The target was a DUF2000 domain-containing protein from Actinomycetes.

Target sequence: MQKTYKTRPRADRQSHSMSTESMGTESANKSESKGRGGSEGESAGSPAQGAGPAPGTRFDTKIAVLLRDDLETWQRLNVTAFLVSGLGPQVPEVVGEPYEDADGVGYLPMFRQPVLIFEGTKETLKAAHTRALSRALPRALFTRDLFATGNDHDNRAAVRAVPTTDLDLVGLAVYGPRNAVDKTFKGARMHP

Starting minibinder: DELELLLFDLVDAFEAAGLSKEEQYAAAKGVLSEEDYEDFVDFKEELDEILAERRKWDAPWYD

Folding the sequences together gives this model.
Amino acid sequence: MQKTYKTRPRADRQSHSMSTESMGTESANKSESKGRGGSEGESAGSPAQGAGPAPGTRFDTKIAVLLRDDLETWQRLNVTAFLVSGLGPQVPEVVGEPYEDADGVGYLPMFRQPVLIFEGTKETLKAAHTRALSRALPRALFTRDLFATGNDHDNRAAVRAVPTTDLDLVGLAVYGPRNAVDKTFKGARMHP
Amino acid sequence: DELELLLFDLVDAFEAAGLSKEEQYAAAKGVLSEEDYEDFVDFKEELDEILAERRKWDAPWYD
């Protein structure tokens, strides 16, 4: 599958991303989400045939995205989507079961646990990148160069041309144990 | 950078050993120079504050 970046891409329509602050209604819920302790030791994802997480379940792992704070809104949305796209195939346990509506129409599965979205400066991303490497966490990157390339092959070539310490990161995603992910993103702030 | 990674490694080792917060400070004082111990204290205070703040978001789907 090839994606072209020849021109400044327009944002795709807003996906149904689950951000607490983007859920509109003020009468719905103003409380912070609170979980109880995790259910199983090794995995936040159980093989739940028709069973979702119990109320108050705390996941043992986190999916976290860190965006550079100088990105435009469409870039933040696009970069987030790209960063998490490889996680499902590489960590299948974070993906839930397919959806079905009341008429029996089927839809693709989505993540079964939250995606936490942060923002930070260039230095925030550099520090987080170093910590992710030090902890050997699964990670995805998006560099500024990728806005100027024309296809998937050129994207990989653009990254390959740059030493680790010189990457101009505009996005970083990590996955792993809760404590490790929180430590990796120590300097980041929750995205508004 | 190299200091921060060392301090993370120390905290990780202390946590793996099951040390309480007080025990971690004592162990750090026993193995670090006075200057590096002062850096550990500052680092640990900041880290603990951040981790406490993140616990508010451990289960964002349930409220």

All structures and outcomes here came from computational prediction, and none from an assay.

## Trial 1: K56A/Y62F

Binder K56 had no steady partner, while Y62 lay against target P55. The binder with K56A/Y62F was predicted to match the starting design, which remained the incumbent. The pose shifted, F62 only grazed target R112, and binder P60 left target P114, suggesting that the original proline contacts were dispensable.

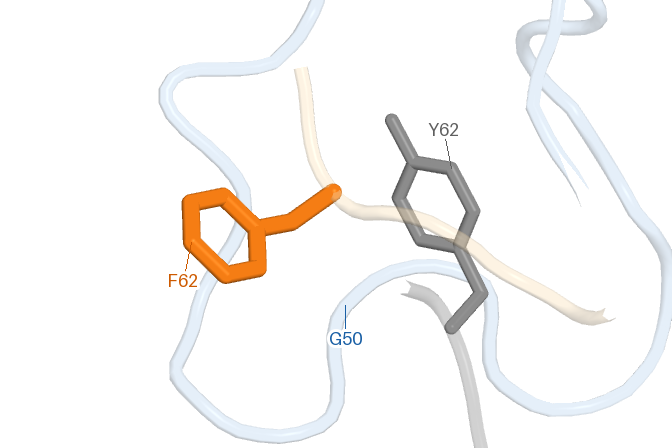
Y62F with target G50; old side chains are gray, new ones orange and target residues blue. Here and below, any dashes link polar atoms that lie close in one sampled model; the text follows the consensus of the predictions, so the two can differ.

## Trial 2: K56R/D58N

Unlike K56, binder D58 engaged the target, forming salt bridges with its R58 and K62, though near its acidic D182. Variant K56R/D58N showed a loss in predicted affinity. No reliable pose emerged. Neutralizing D58 may have cost those bridges, but that change was not tested alone.

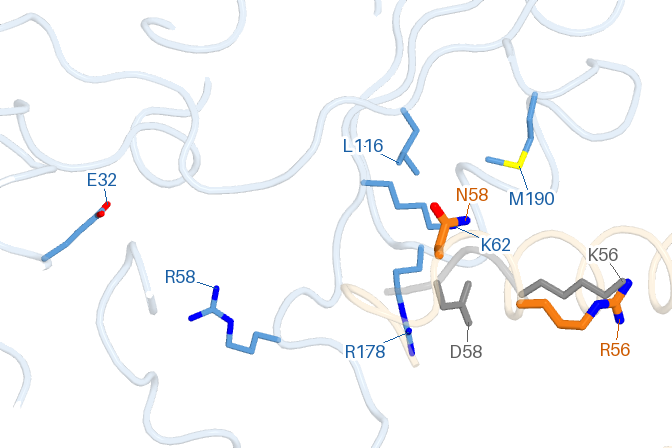
D58N and K56R with target R58, K62 and R178.

## Trial 3: V11Y/E15W/Y62T

Binder V11 grazed target K183, E15 bonded to target N179 and K183, and Y62 touched target P55. Relative to the incumbent, V11Y/E15W/Y62T was expected to bind worse. Its placement was uncertain, although losing an acid and adding bulky rings beside a lysine offered a plausible explanation.

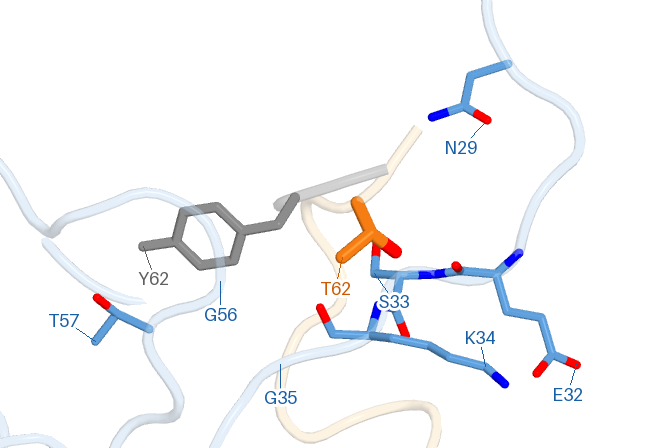
Y62T with target residues including G56 and T57.

## Trial 4: E46F/K56M

Binder E46 lay along target K186 and paired with its charge; binder K56 had no lasting contact. Computed scoring placed E46F/K56M far below the incumbent. The complex could not be modelled confidently. Phenylalanine cannot form a salt bridge, which made E46F the likelier cause.

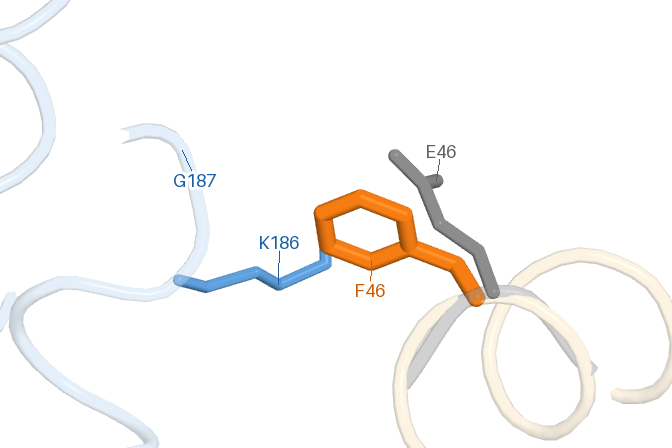
E46F with target K186 and G187.

## Trial 5: I50Q/W61Y

Binder I50 rested on target K186, and W61 on target R112, Q113 and P114. Checked in silico, I50Q/W61Y looked like an upgrade and became the incumbent. In a shifted pose, Q50 hydrogen-bonded to the backbone of target G187. Y61 nestled against target P53, F59 and P114, making a backbone-to-backbone hydrogen bond with F59. Together these contacts apparently outweighed the lost bridge from binder D58 to target R58.

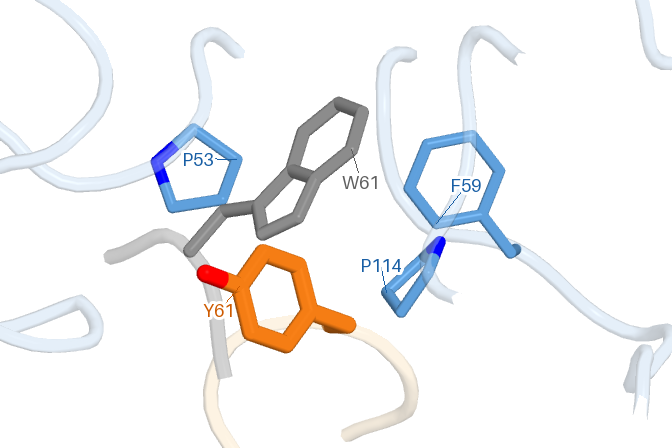
W61Y with target P53, F59 and P114.

## Trial 6: L5F/L51F/D63L

Binder L5 touched target T130, and L51 touched target D182. The terminal D63 bridged to target R178 and made a backbone hydrogen bond to target R58. The binder with L5F/L51F/D63L was predicted to underperform the incumbent by a wide margin. With no trustworthy pose, crowding by the rings and loss of the acid both remained possible causes.

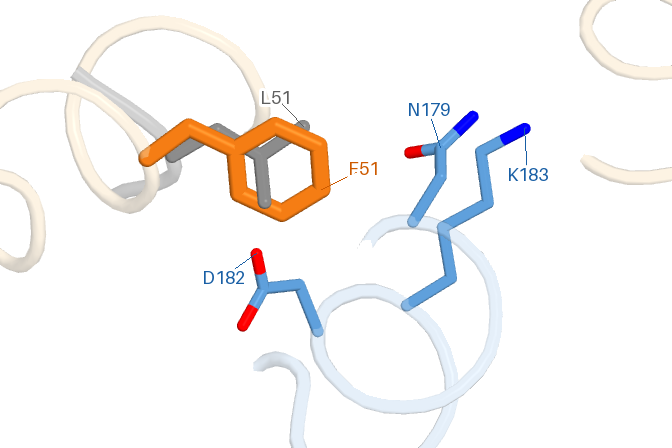
L51F with target N179, D182 and K183.

## Trial 7: E4D/F43W

Binder E4 formed salt bridges with target R131 and K186, and F43 leaned on that same lysine. Variant E4D/F43W showed a gain in predicted affinity and was carried forward. The shorter D4 kept only the R131 bridge. W43 still covered target K186, while binder E46 stopped packing there. The broader ring may have suited the lysine's hydrocarbon stem, but neither change was isolated.

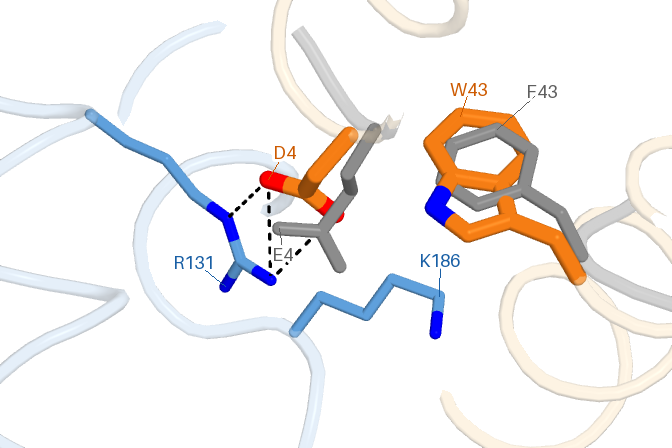
E4D and F43W with target R131 and K186.

## Trial 8: F8N/W43Y/P60M

Binder F8 sat among target R131, K183 and K186, W43 covered K186, and P60 brushed target P53 and T57. Relative to the incumbent, F8N/W43Y/P60M was expected to bind far worse. N8 hydrogen-bonded to target R135, Y43 stayed on target K186, and M60 found no steady partner. The pose moved, separating binder Y61 from target P53 and F59. Losing the F8 ring probably contributed, since asparagine offers little nonpolar surface.

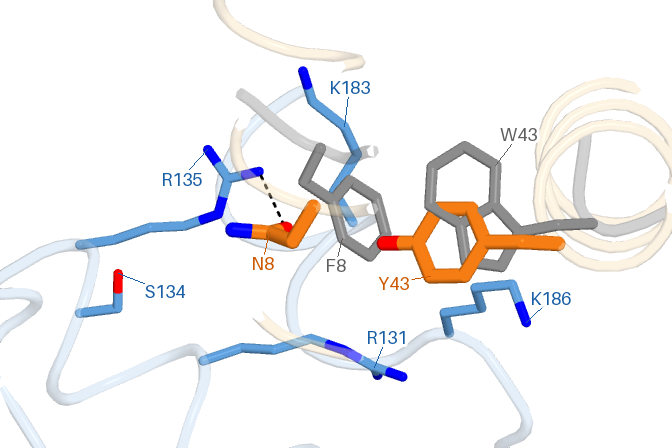
F8N and W43Y with target R131, R135, K183 and K186.

## Trial 9: D4E/Y62W/D63R

Binder D4 paired with target R131. Y62 now lay against target F59, K62 and R178, while D63 held target R58 and R178. Computed scoring put D4E/Y62W/D63R far below the incumbent. E4 kept its bridge, but in the shifted pose W62 moved to target P114, R63 had no stable contact, and binder Y61 lost its backbone bond. Reversing a charge beside target R178 may have helped displace the binder's tail.

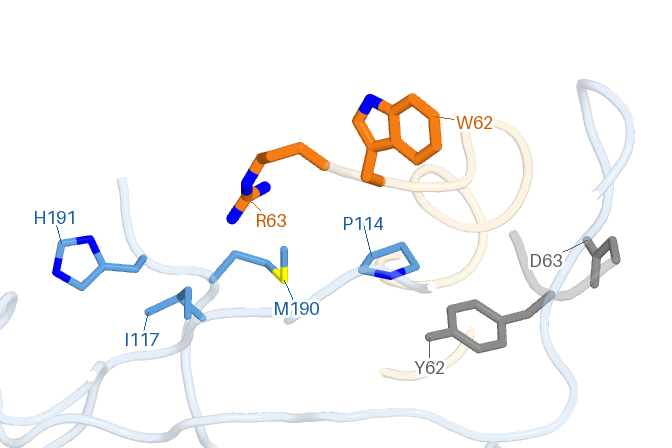
Y62W and D63R with target P114, I117, M190 and H191.

## Trial 10: L5Q/D9K

In the binder's first helix, L5 rested on target T130 and R131, while D9 had no regular partner. Checked in silico, L5Q/D9K looked like a downgrade. Q5 only skimmed target T130, K9 stayed unengaged, and binder D63 lost its bonds as the pose shifted. Reduced nonpolar packing or added positive charge near a basic surface could have been responsible.

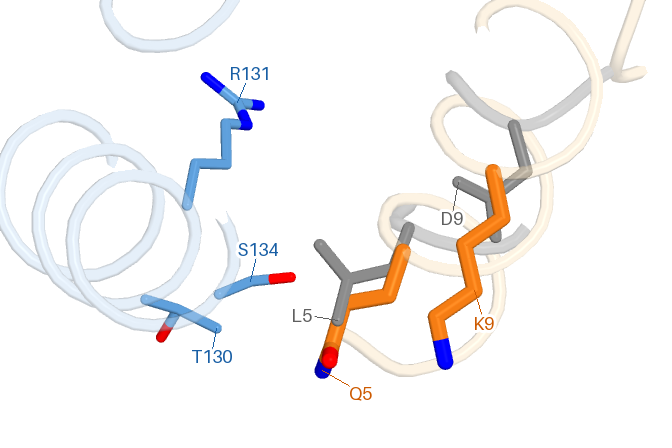
L5Q and D9K with target T130, R131 and S134.

## Trial 11: V11I/R54I

Binder V11 scarcely reached target K183. R54 lay against target F118 and M190 and hydrogen-bonded to the target backbone at D182, F185 and A188. The binder with V11I/R54I was predicted to underperform the incumbent. I11 settled against target K183, and I54 against target F118 and D182. Binder Q50 took over the F185 and A188 bonds, while binder Y62 lost its backbone bond to target R178. These mixed exchanges did not clearly explain the decline.

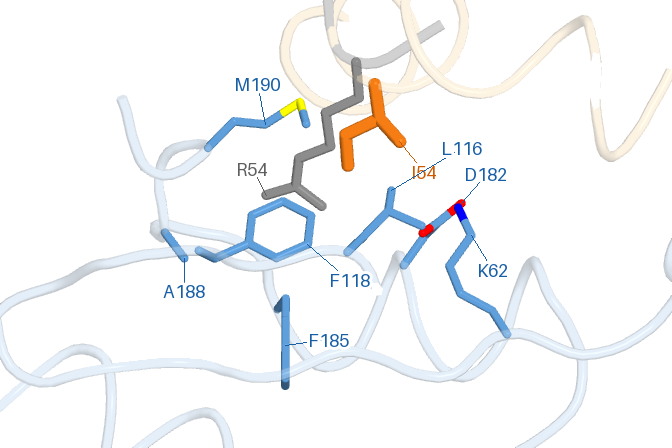
R54I with target F118, D182, F185 and A188.

## Trial 12: R54I/W57Y/P60R

Binder R54 held the contacts just described, W57 covered target L116 and M190, and P60 brushed target P53 and T57. Variant R54I/W57Y/P60R gained predicted affinity and became the incumbent. I54 again met target F118 and D182, and Q50 again inherited backbone bonds. Y57 kept target M190, and R60 only grazed target T57. Because R54I appeared in both trials, the difference presumably lay in adding W57Y/P60R or retaining V11; the contacts did not reveal which.

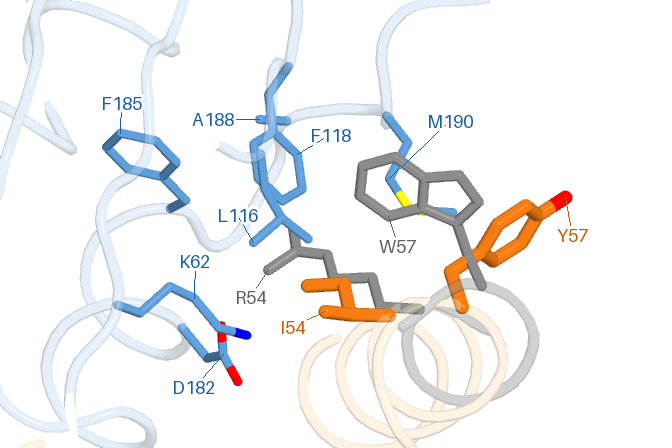
R54I and W57Y with target L116, F118, D182 and M190.

## Trial 13: E15Q/Q50Y

Binder E15 bridged to target K183. Q50 lay on target K186 and bonded to the target backbone at F185, G187 and A188. Relative to the incumbent, E15Q/Q50Y was expected to bind about equally and was not kept. Q15 hydrogen-bonded to target K183. Y50 bonded to the backbone of target D182 and F185, packing against both as well as K186 and A188. That wider packing may have offset the lost polar contacts.

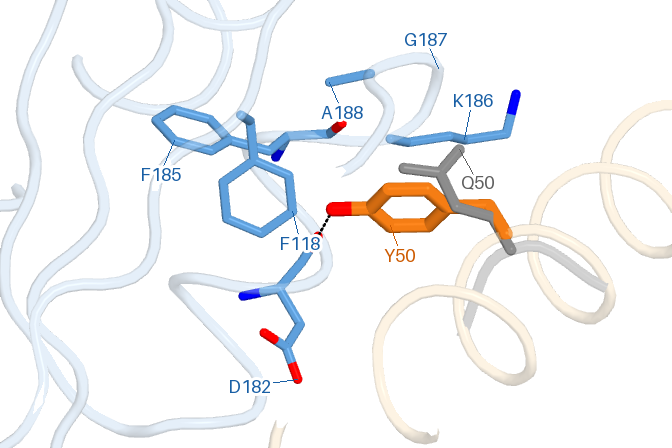
Q50Y with target D182, F185, K186 and A188.

## Trial 14: L51H/R55Y/D58Y

Binder L51 touched target D182. R55 bridged to that acid and contacted target R178 and N179, while D58 bridged to target K62 and R178. Computed scoring placed L51H/R55Y/D58Y far below the incumbent. No dependable pose was found. Replacing complementary charges with bulky rings plausibly dismantled this network.

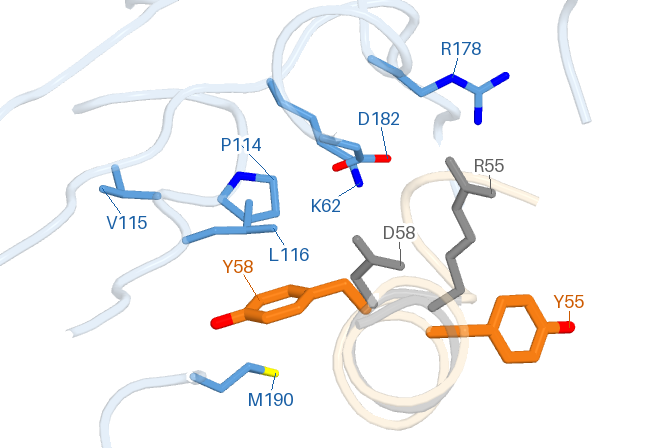
D58Y and R55Y with target K62, R178 and D182.

## Trial 15: F8D/R60Y

Binder F8 lay among target R131, K183 and K186, and R60 grazed target T57. Checked in silico, F8D/R60Y looked like a step down. D8 formed salt bridges with target R131 and R135 but left both lysines, while Y60 only brushed target P55 and T57. As in trial 8, polar contacts seemed a poor exchange for the F8 ring, though position 60 changed both times.

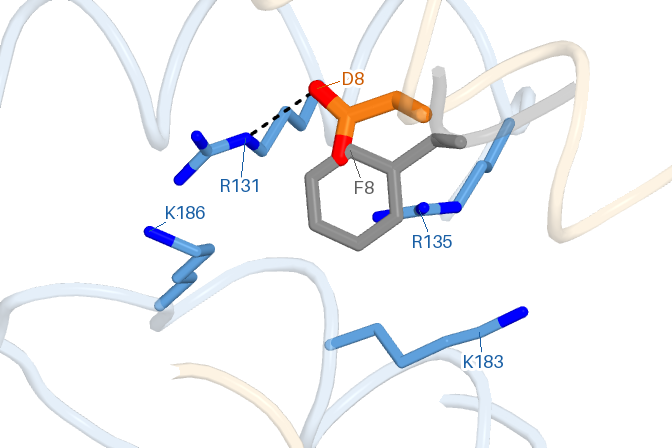
F8D with target R131, R135, K183 and K186.

## Trial 16: Q50D/I54W/Y61W

Binder Q50 bonded to the target backbone around G187, I54 touched target F118 and D182, and Y61 held target F59 and P114. The binder with Q50D/I54W/Y61W was predicted to match the incumbent, which stayed. D50 retained only the G187 bond, W54 extended its packing to target F185 and M190, and W61 preserved the tyrosine's contacts. Extra packing perhaps compensated for lost hydrogen bonds.

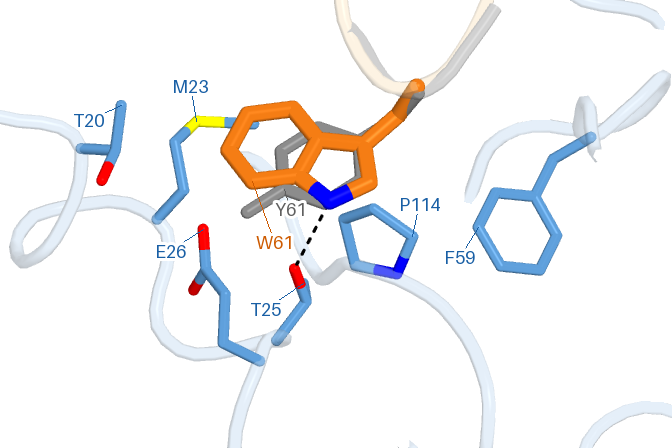
Y61W with target residues including F59 and P114.

## Trial 17: L5F/R55V/Y61L

Binder L5 touched target T130 and R131, R55 engaged target R178, N179 and D182, and Y61 held target F59 and P114. Variant L5F/R55V/Y61L showed a large loss in predicted affinity. F5 kept only target T130, V55 made no steady contact, and L61 lay on target P114 and L116, away from F59. Losing both the D182 bridge and the hold on F59 probably mattered, although their shares could not be separated.

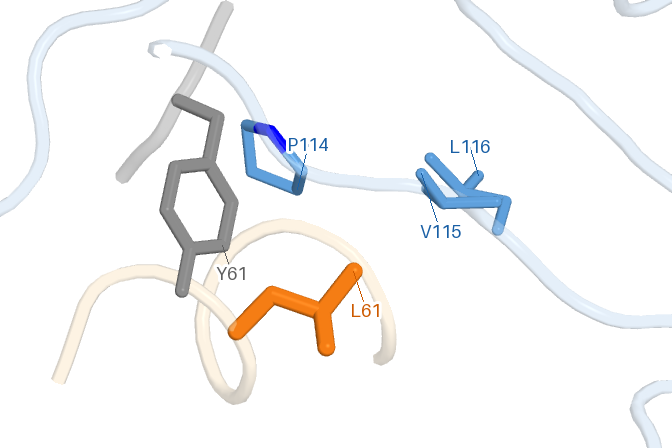
Y61L with target P114, V115 and L116.

## The resulting design

The overall best design came from trial 12. It carried E4D/F43W/I50Q/R54I/W57Y/P60R/W61Y and was predicted to bind far better than the start, with a confidently modelled interface.

Final sequence: DELDLLLFDLVDAFEAAGLSKEEQYAAAKGVLSEEDYEDFVDWKEELDEQLAEIRKYDARYYD

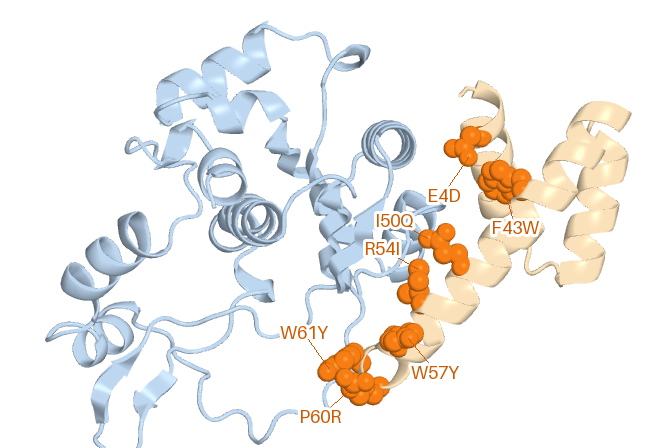
The final complex, with the target pale blue, the binder pale orange and side chains that differ from the start as orange spheres.

## What the predictions favored

Because changes came in groups, these preferences were inferred. Against the target's basic patch of R131, R135, K183 and K186, the predictions favored nonpolar packing bordered by acids. Binder L5, F8, W43 and L47 supplied the packing, and D4, D12, E15 and E46 the charges.

Along the binder's third helix, they favored a side chain at 50 able to hydrogen-bond to the target backbone, and accepted isoleucine or tryptophan at 54 against target F118, depending on accompanying changes. They also favored a positive charge at binder 55 for target D182, acids at 58 and 63 for the target's K62/R178 patch, and aromatic rings near target F59: tyrosine or tryptophan at 61 and tyrosine at 62.

The predictions argued against polar residues at binder 5 or 8, phenylalanine at 5, leucine at 61, and removing or reversing the charges at 46, 55, 58 and 63.